# A nanobody against a Flavobacterium nucleotidyltransferase domain

The target, a polymerase beta nucleotidyltransferase domain-containing protein from Flavobacterium: MLSKSQLHIIIETLKPYHPKKIGLFGSVARNEENIESDIDILFSLHKPIGLFTLSKIHFELEEKLHRKVDLISENGLNKFIKEKVLKEVRYFYEN

The starting nanobody: EVQLVESGGGLVQPGGSLRLSCAASGFTVSSYLMAWFRQAPGKEREGVSGIRSSEGKIYYADSVKGRFTISSDNAKNTVYLQMNSLRPEDTAVYYCARFVISIGGGDIGYFRMYWGKGTLVTVSS

The predicted pose of the binder on its target:
């Protein structure tokens, strides 16, 4: 699980885009992470955001967290991947 | 291992030209959406130009359209940015990027980027 300060970084980076929910999944959500583990972030927004905005968010997160980041938006997942992700996601922000 | 190495930055006078190169390894540039971004001091990173060479699709930000040309040499696995008629506001660190995206129902789902370390372009008298 990430530290409170790491979770705050994720929340503040996404906050300008008005997220509904933010969660973790993968090895970080299962407490199996190590320093090489990617941070898999699931989010949902009230409306989709464009490629350049996602690029800016991704860069900012990796810069601040010093870890590789995967960004996953619920709305764009196919149903098989979505089911797998939702089984293990741990939400830490809901608006 | 995916690597992106930018080169060709430097100091140039207004009105001058530079050609940036992005040498890629660990993947084939023609198979991905590739892009140049830039970040000026104190500013947010912004998209400059993109290319998906397999589909012949090219994008330019309005601020660089007509002055910058993106291209790729697939045999050398390299993406280029030819920058002409440079202005002081083009001063920035320029980054090569590779997108990894999935799309479902018209929306982006999975999103990750690979970034190079950047090359500095300074446009000054």
């Amino acid at each position: 699980m990430l530290s409170k300060s790491q979770l705050h970084i994720i929340i503040e980076t996404l906050k300008p885009y008005h997220p509904k929910k933010i969660g973790l999944f993968g090895s970080v959500a299962r407490n199996e992470e190590n320093i090489e583990s990617d941070i898999d972030i699931l989010f949902s927004l009230h409306k989709p955001i464009g490629l350049f905005t996602l690029s800016k968010i991704h860069f900012e997160l990796e810069e601040k967290l010093h870890r590789k980041v995967d960004l996953i938006s619920e709305n764009g997942l196919n149903k098989f991947i979505k089911e797998k992700v939702l089984k293990e996601v741990r939400y830490f922000y809901e608006n | 291992e995916v690597q992106l190495v930018e080169s060709g930055g430097g100091l140039v006078q207004p009105g001058g030209s530079l050609r940036l190169s992005c040498a890629a390894s660990g993947f084939t540039v023609s198979s991905y959406l590739m892009a140049w971004f830039r970040q000026a001091p104190g500013k947010e990173r912004e998209g400059v130009s993109g290319i998906r060479s397999s589909e012949g699709k090219i994008y330019y930000a309005d601020s660089v359209k007509g002055r910058f040309t993106i291209s790729s040499d697939n045999a050398k696995n390299t993406v280029y940015l030819q920058m002409n008629s440079l202005r002081p506001e083009d001063t920035a660190v320029y980054y090569c990027a590779r997108f990894v995206i999935s799309i479902g129902g018209g929306d982006i789902g999975y999103f990750r980027m690979y970034w190079g370390k950047g090359t500095l372009v300074t446009v000054s008298s």

The site comprised a helical face (target L51 to E62), a neighbouring strand (V69 to S73) and nearby loops, including N75 to N78. The binder's CDR3 ran along the strand and against the helix, which framework residues also touched. Numbering is sequential along each chain, not by an antibody scheme.

All structures and binding outcomes here were computed, not measured. Each trial mutated the template, meaning the best design so far.

## CDR2 and CDR3 across the site

Trial 1 combined R52Y, D107R and F111L. Binder R52 had no stable contact and D107 grazed target P48, N75 and G76, while F111 lay against L51, L54, S55, H58 and L71, pairing its backbone with L71. The mutations seemed to diminish predicted affinity sharply. No reliable pose emerged, so contacts could not explain the loss.

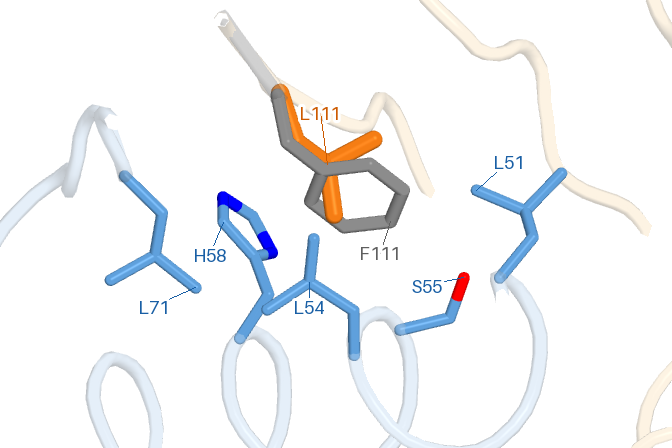
F111L beside target L51, L54, S55, H58 and L71, with the old side chain gray, the new one orange and target residues blue. In every panel, a dashed line is a polar contact in that particular model; the text follows the consensus of the predictions, so the two can differ.

Trial 2 made Y59W, F99M and D107L. Binder Y59 had rested on target F52, F99 on L51, and D107 had brushed the loops. The predicted outcome for target engagement was a large loss. The complex could not be modelled confidently; reshaping two aromatic contacts at once may have spoiled the fit.

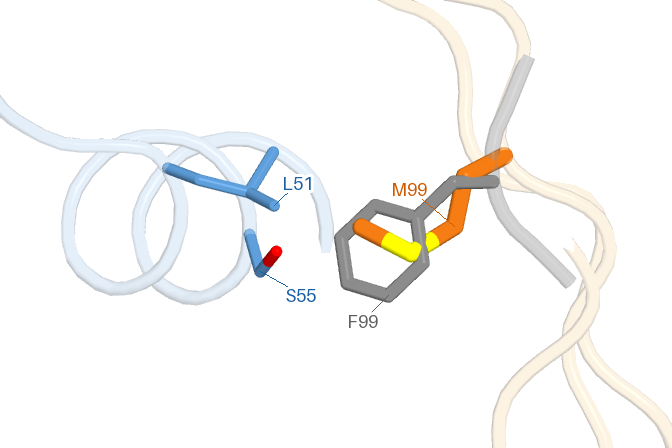
F99M near target L51 and S55.

Trial 3 introduced G104S, Y110W and F111I. Binder G104 had a backbone hydrogen bond to target G76, Y110 touched I72 and hydrogen-bonded to D70, and F111 bridged helix and strand. In this variant, predicted recognition was far poorer than in the template. Its pose was uncertain, perhaps because two adjacent residues along the target strand changed shape.

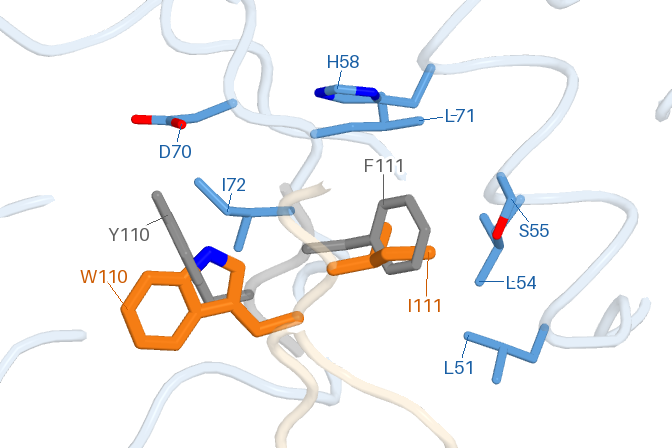
F111I and Y110W near target L51, L54, H58, D70, L71 and I72.

Trial 4 tested Y59R, S102V and R112P. Binder Y59 had touched target F52, S102 had no regular partner, and R112 formed salt bridges with D38 and D70. The set seemed to reduce predicted affinity greatly, leaving no dependable pose. Proline cannot form salt bridges and restricts the backbone, either of which could have mattered.

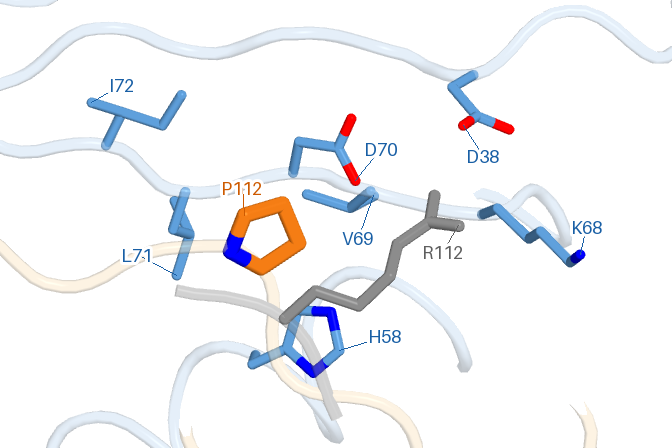
R112P near target D38, K68 and D70.

Trial 5 brought F99P, G104A and D107G, altering the binder's packing on target L51, its backbone bond to G76 and its light touch on the loops. The modelled result was a severe loss of engagement. No convincing pose was found; adding proline and moving a glycine may have changed the shape of CDR3.

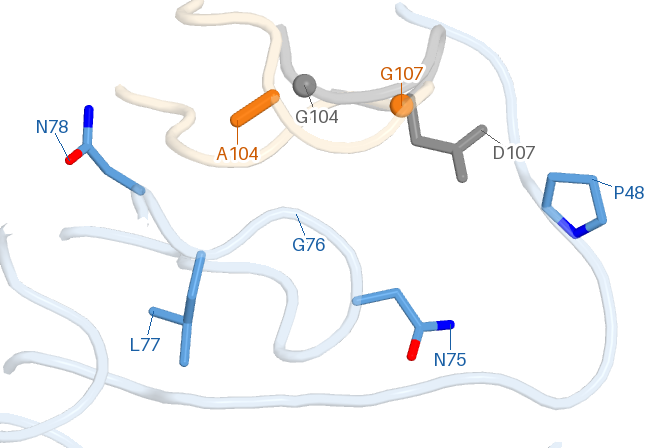
G104A and D107G near target P48, N75 and G76.

## The N75 to N78 loop and the adjoining strand

Trial 6 paired R52Y with G104Y. Binder R52 had lacked a steady contact, and G104 had bonded to the backbone of target G76. Predicted recognition improved over the template, and both mutations were carried forward. Y104 lay against target L77 and N78 in place of the backbone bond, while Y52 still had no steady partner. Binder R112 gained packing on D70, and W115 lost it on S55. The ring's added surface plausibly helped, though neither mutation was tested alone.

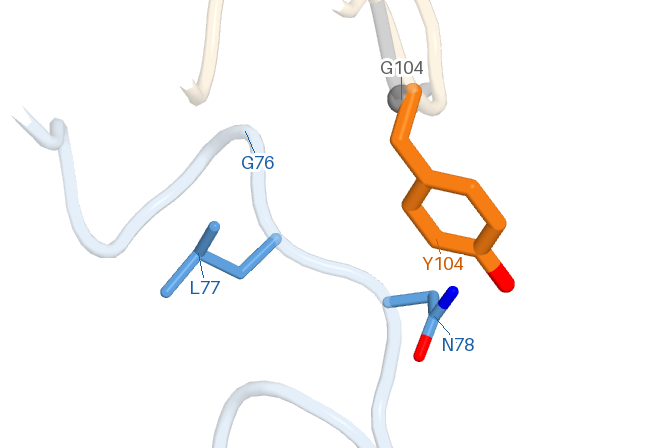
G104Y beside target G76, L77 and N78.

Trial 7 made I101P, G109K and R112E. Binder I101 had touched target L51, G109 paired its backbone with S73, and R112 bridged to D38 and D70 while lying against the similarly charged K68. These mutations seemed to weaken predicted affinity drastically. There was no trustworthy pose, but glutamate facing two aspartates would be expected to repel them.

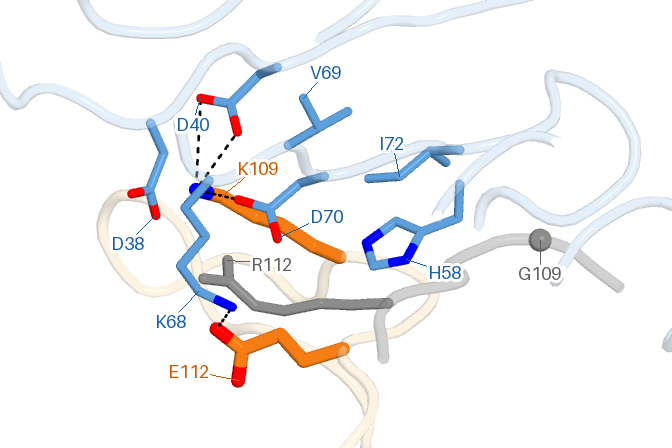
R112E and G109K near target D38, K68, D70 and I72.

Trial 8 combined Y104L and Y110H. The binder's two tyrosines had covered target L77 and N78, and D70 and I72, respectively. The computed outcome was a large loss of engagement. L104 touched G76 and N78 but not L77, H110 kept only I72, and binder R112 left K68. The smaller side chains probably fell short of L77 and the D70 hydrogen bond.

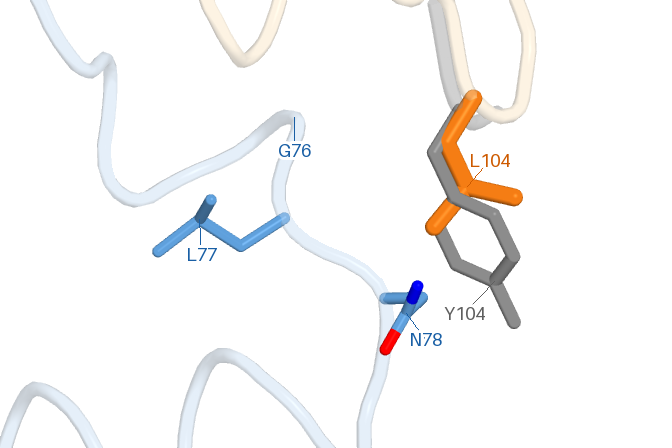
Y104L beside target G76, L77 and N78.

Trial 9 tested F99W and R112N, replacing the binder's ring on target L51 and its salt bridges to D38 and D70. Predicted recognition was much poorer than in the template, with no reliable pose. Asparagine is short and neutral, and tryptophan may have crowded the helix.

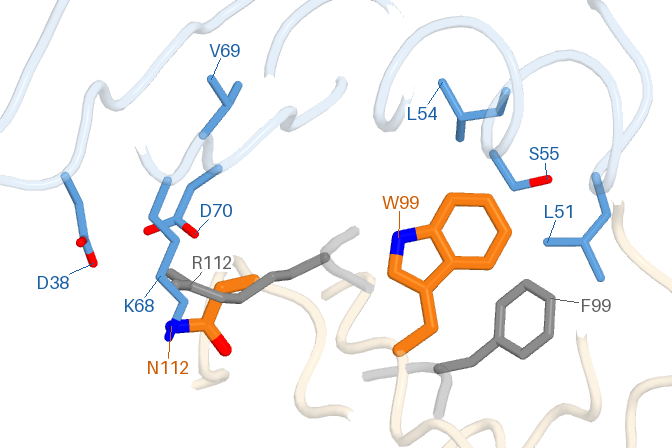
R112N and F99W near target D38, L51, S55 and D70.

Trial 10 introduced S102Y and D107L where the binder had little contact: nothing steady at 102, and a brush with target P48, N75 and G76 at 107. The pair seemed to diminish predicted affinity. Y102 found no partner, and L107 settled on N75 while binder I108 lost L51. That exchange may have cost more hydrophobic packing than it supplied.

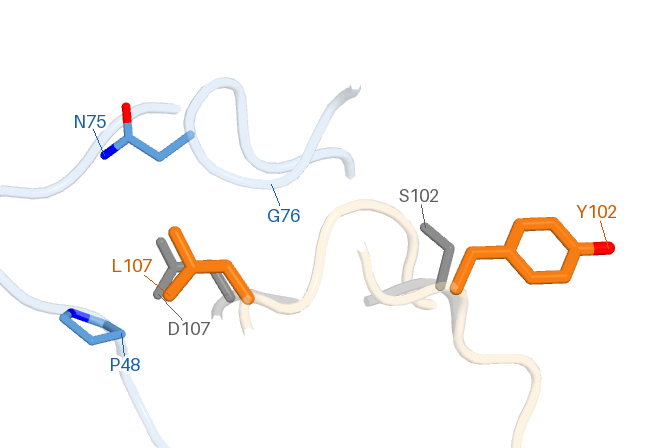
D107L and S102Y with target P48, N75 and G76.

Trial 11 made I101V, Y104S and R112Q, shortening binder side chains that met target L51, the L77 and N78 pair, and the D38 and D70 pair. The predicted outcome was a heavy loss. V101 and S104 only skimmed the target, and Q112 offered a hydrogen bond to D70 in place of the salt bridges. Reduced packing and lost charge pairing probably both contributed.

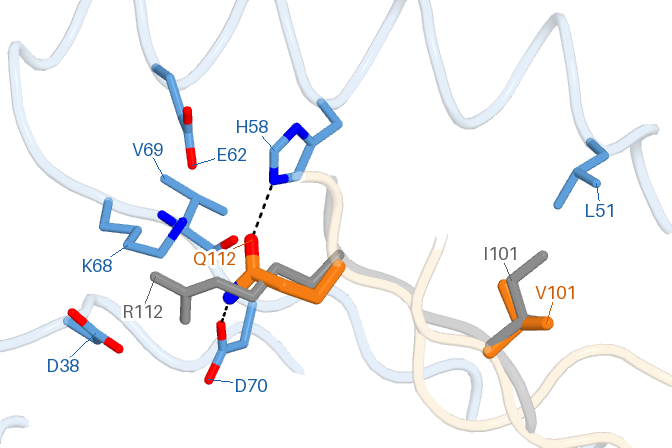
R112Q and I101V near target D38, L51, K68 and D70.

## Between the helix and the strand

Trial 12 combined F99K, Y110D and M113G. Binder F99 had touched target L51, Y110 had held D70 and I72, and M113 lay on S55 and H58, with a backbone hydrogen bond to H58. Modelled recognition fell far below the template's. The pose shifted: K99 and G113 had no steady contacts, and D110 touched H58 close to the like charge of D70. Binder Y104 moved from L77 and N78 to F25, and E44 lost its salt bridge to K56. Lost packing and repulsion may together have displaced the binder.

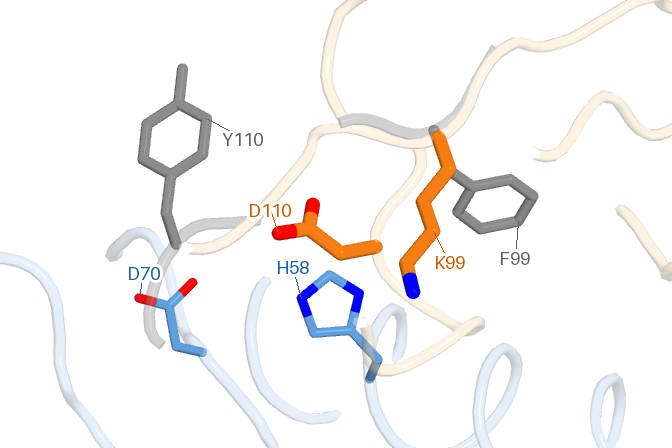
Y110D and F99K with target H58 and D70, the old binder laid onto the new pose.

Trial 13 tested F99Q, G109E and F111V. Binder F99 and F111 had shared target L51, and G109 and F111 paired with the strand backbone at S73 and L71. The mutations seemed to cut predicted affinity steeply, and the pose was unresolved. Less hydrophobic cover on L51, or a side chain obstructing the strand pairing, could account for this.

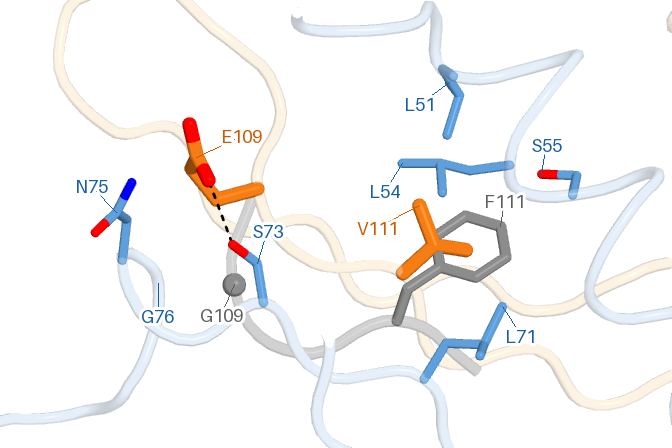
F111V and G109E near target L51, L54, L71 and S73.

Trial 14 made Y104F, D107E and Y110N. Binder Y104 had rested on target L77 and N78, D107 had grazed the loops, and Y110 had engaged D70 and I72. The computed outcome was a large loss. F104 kept both partners and added K79, and E107 touched N75, but N110 retained only I72. Binder I108 also lost L51, and R112 its packing on K68 and D70. As in trial 8, the weakened hold on D70 was a likely contributor.

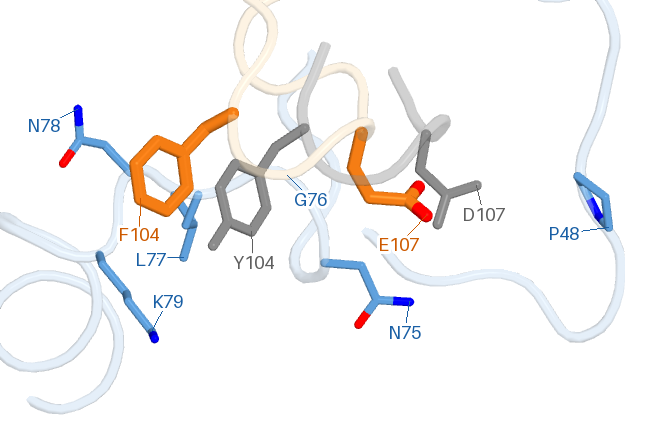
Y104F and D107E near target N75, L77, N78 and K79.

## The helical face around L51 and S55

Trial 15 introduced F99H, D107R and M113V. Binder F99 had lain on target L51, D107 near the loops, and M113 on S55 and H58. Predicted recognition was better than in the template, and all three were kept. H99 hydrogen-bonded to S55, R107 touched N75, and V113 preserved methionine's contacts. Binder L33 and A35 now reached L51 and F52, although E44 came near the like-charged E60. Smaller residues at 99 and 113 may have let the helix sit closer, with histidine supplying a partner for the serine hydroxyl.

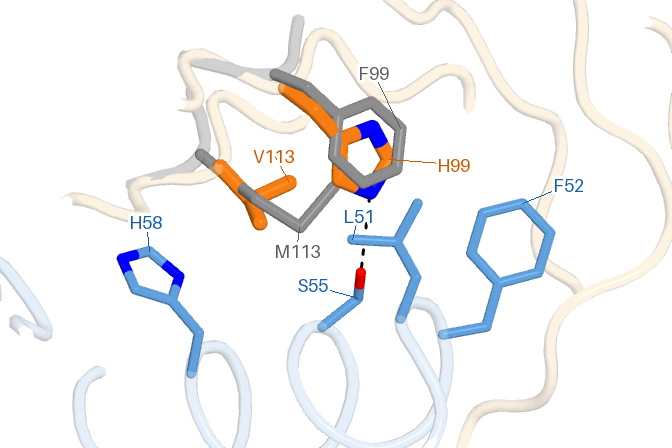
M113V and F99H beside target L51, F52, S55 and H58.

Trial 16 paired Y59A with V113Q. Binder Y59 had covered target F52, and V113 had met S55 and H58. The pair seemed to lower predicted affinity greatly. A59 had no steady contact, while Q113 hydrogen-bonded to S55 and H58. Binder A35, E44 and I101 lost their packing on F52, K56 and L51, respectively. The new polar bonds apparently could not compensate for the looser fit along the helix.

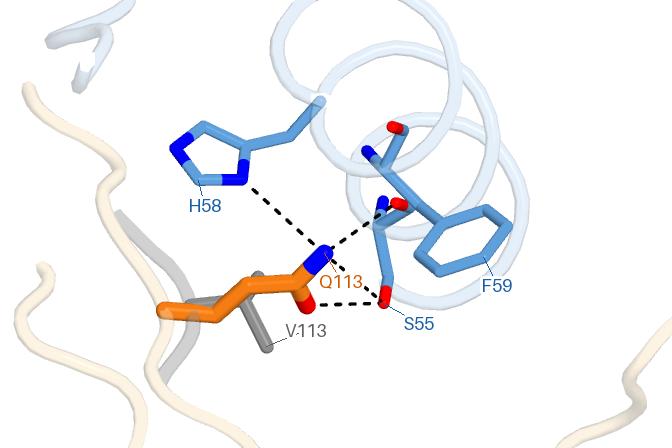
V113Q beside target S55, H58 and F59.

Trial 17 made R107Q, R112L and V113S, changing the binder residues on target N75, on D38, K68 and D70, and on S55 and H58. The predicted outcome was a large loss, without a credible pose. Leucine cannot pair with the aspartates, which may again have been costly.

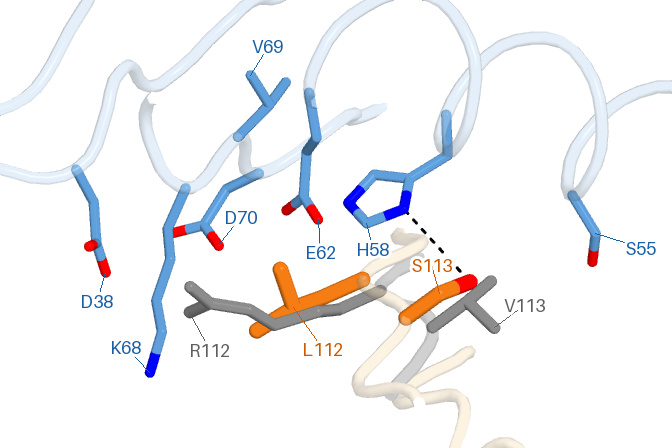
R112L and V113S near target D38, S55, H58 and D70.

Trial 18 combined I101L, R107E and F111L. Binder I101 had touched target L51, R107 had touched N75, and F111 spanned the helix and L71. Predicted recognition improved, and this variant became the template. L101 stayed on L51, binder H99 gained packing there, and E107 only grazed the loops. L111 kept L51, L54 and the L71 backbone bond but gave up its other packing. The leucines may have fitted more comfortably around L51. Every mutation from trial 1 had now appeared in an improved design, suggesting that context mattered.

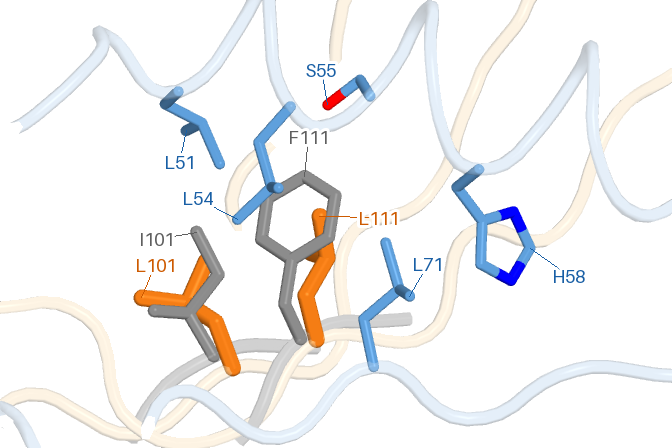
F111L and I101L beside target L51, L54, S55, H58 and L71.

Trial 19 tested A35Y and E107S. Binder A35 had touched target F52, and E107 had skimmed P48, N75 and G76. The mutations seemed to diminish predicted affinity. Y35 reached both L51 and F52, and binder W115 gained a hydrogen bond to H58, but L33 lost L51. S107 remained peripheral. The larger ring may have displaced existing packing, though the contacts gave no clear explanation.

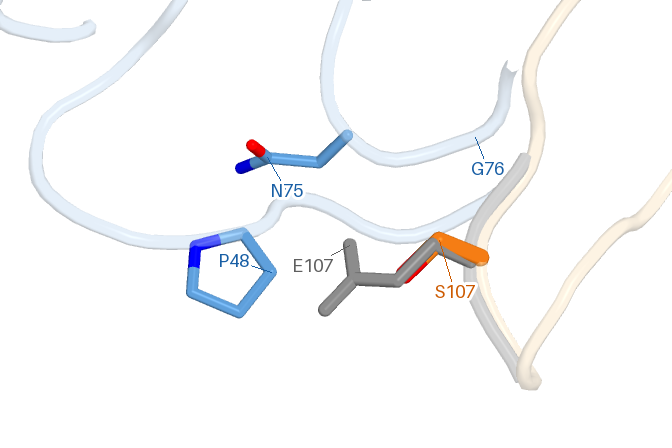
E107S near target P48, N75 and G76.

## What the target wants from a binder

The best design came from trial 18: EVQLVESGGGLVQPGGSLRLSCAASGFTVSSYLMAWFRQAPGKEREGVSGIYSSEGKIYYADSVKGRFTISSDNAKNTVYLQMNSLRPEDTAVYYCARHVLSIYGGEIGYLRVYWGKGTLVTVSS

It carried R52Y, F99H, I101L, G104Y, D107E, F111L and M113V. Its interface was modelled confidently, and its predicted binding was far better than that of the starting nanobody.

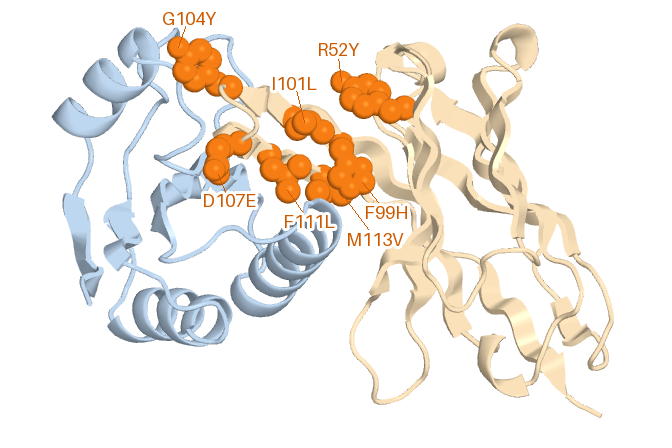
The whole final complex, with the target pale blue, the binder pale orange and side chains that differ from the start as orange spheres.

Because mutations came in groups, individual preferences remain inferences. On the helix, the predictions favor hydrophobic cover for target L51 from binder L33, L101, I108 and L111, with histidine at 99 bonding to S55 and a compact valine at 113 against S55 and H58. Binder A35, F37, R45 and W115 supplied packing on F52 and F59, and E44 paired with K56.

Along the strand, they favor backbone pairing from binder 109 and 111, with glycine at 109, tyrosine at 110 and arginine at 112 facing target D70. Every variant that replaced one of those three fared much worse, as did those replacing binder Y59. At the loop, they favor an aromatic ring at 104 against target L77 and N78, while position 107 accepted either charge.

The predictions argue against prolines in CDR3, acidic residues facing target D70, and new contacts gained at the expense of packing around L51.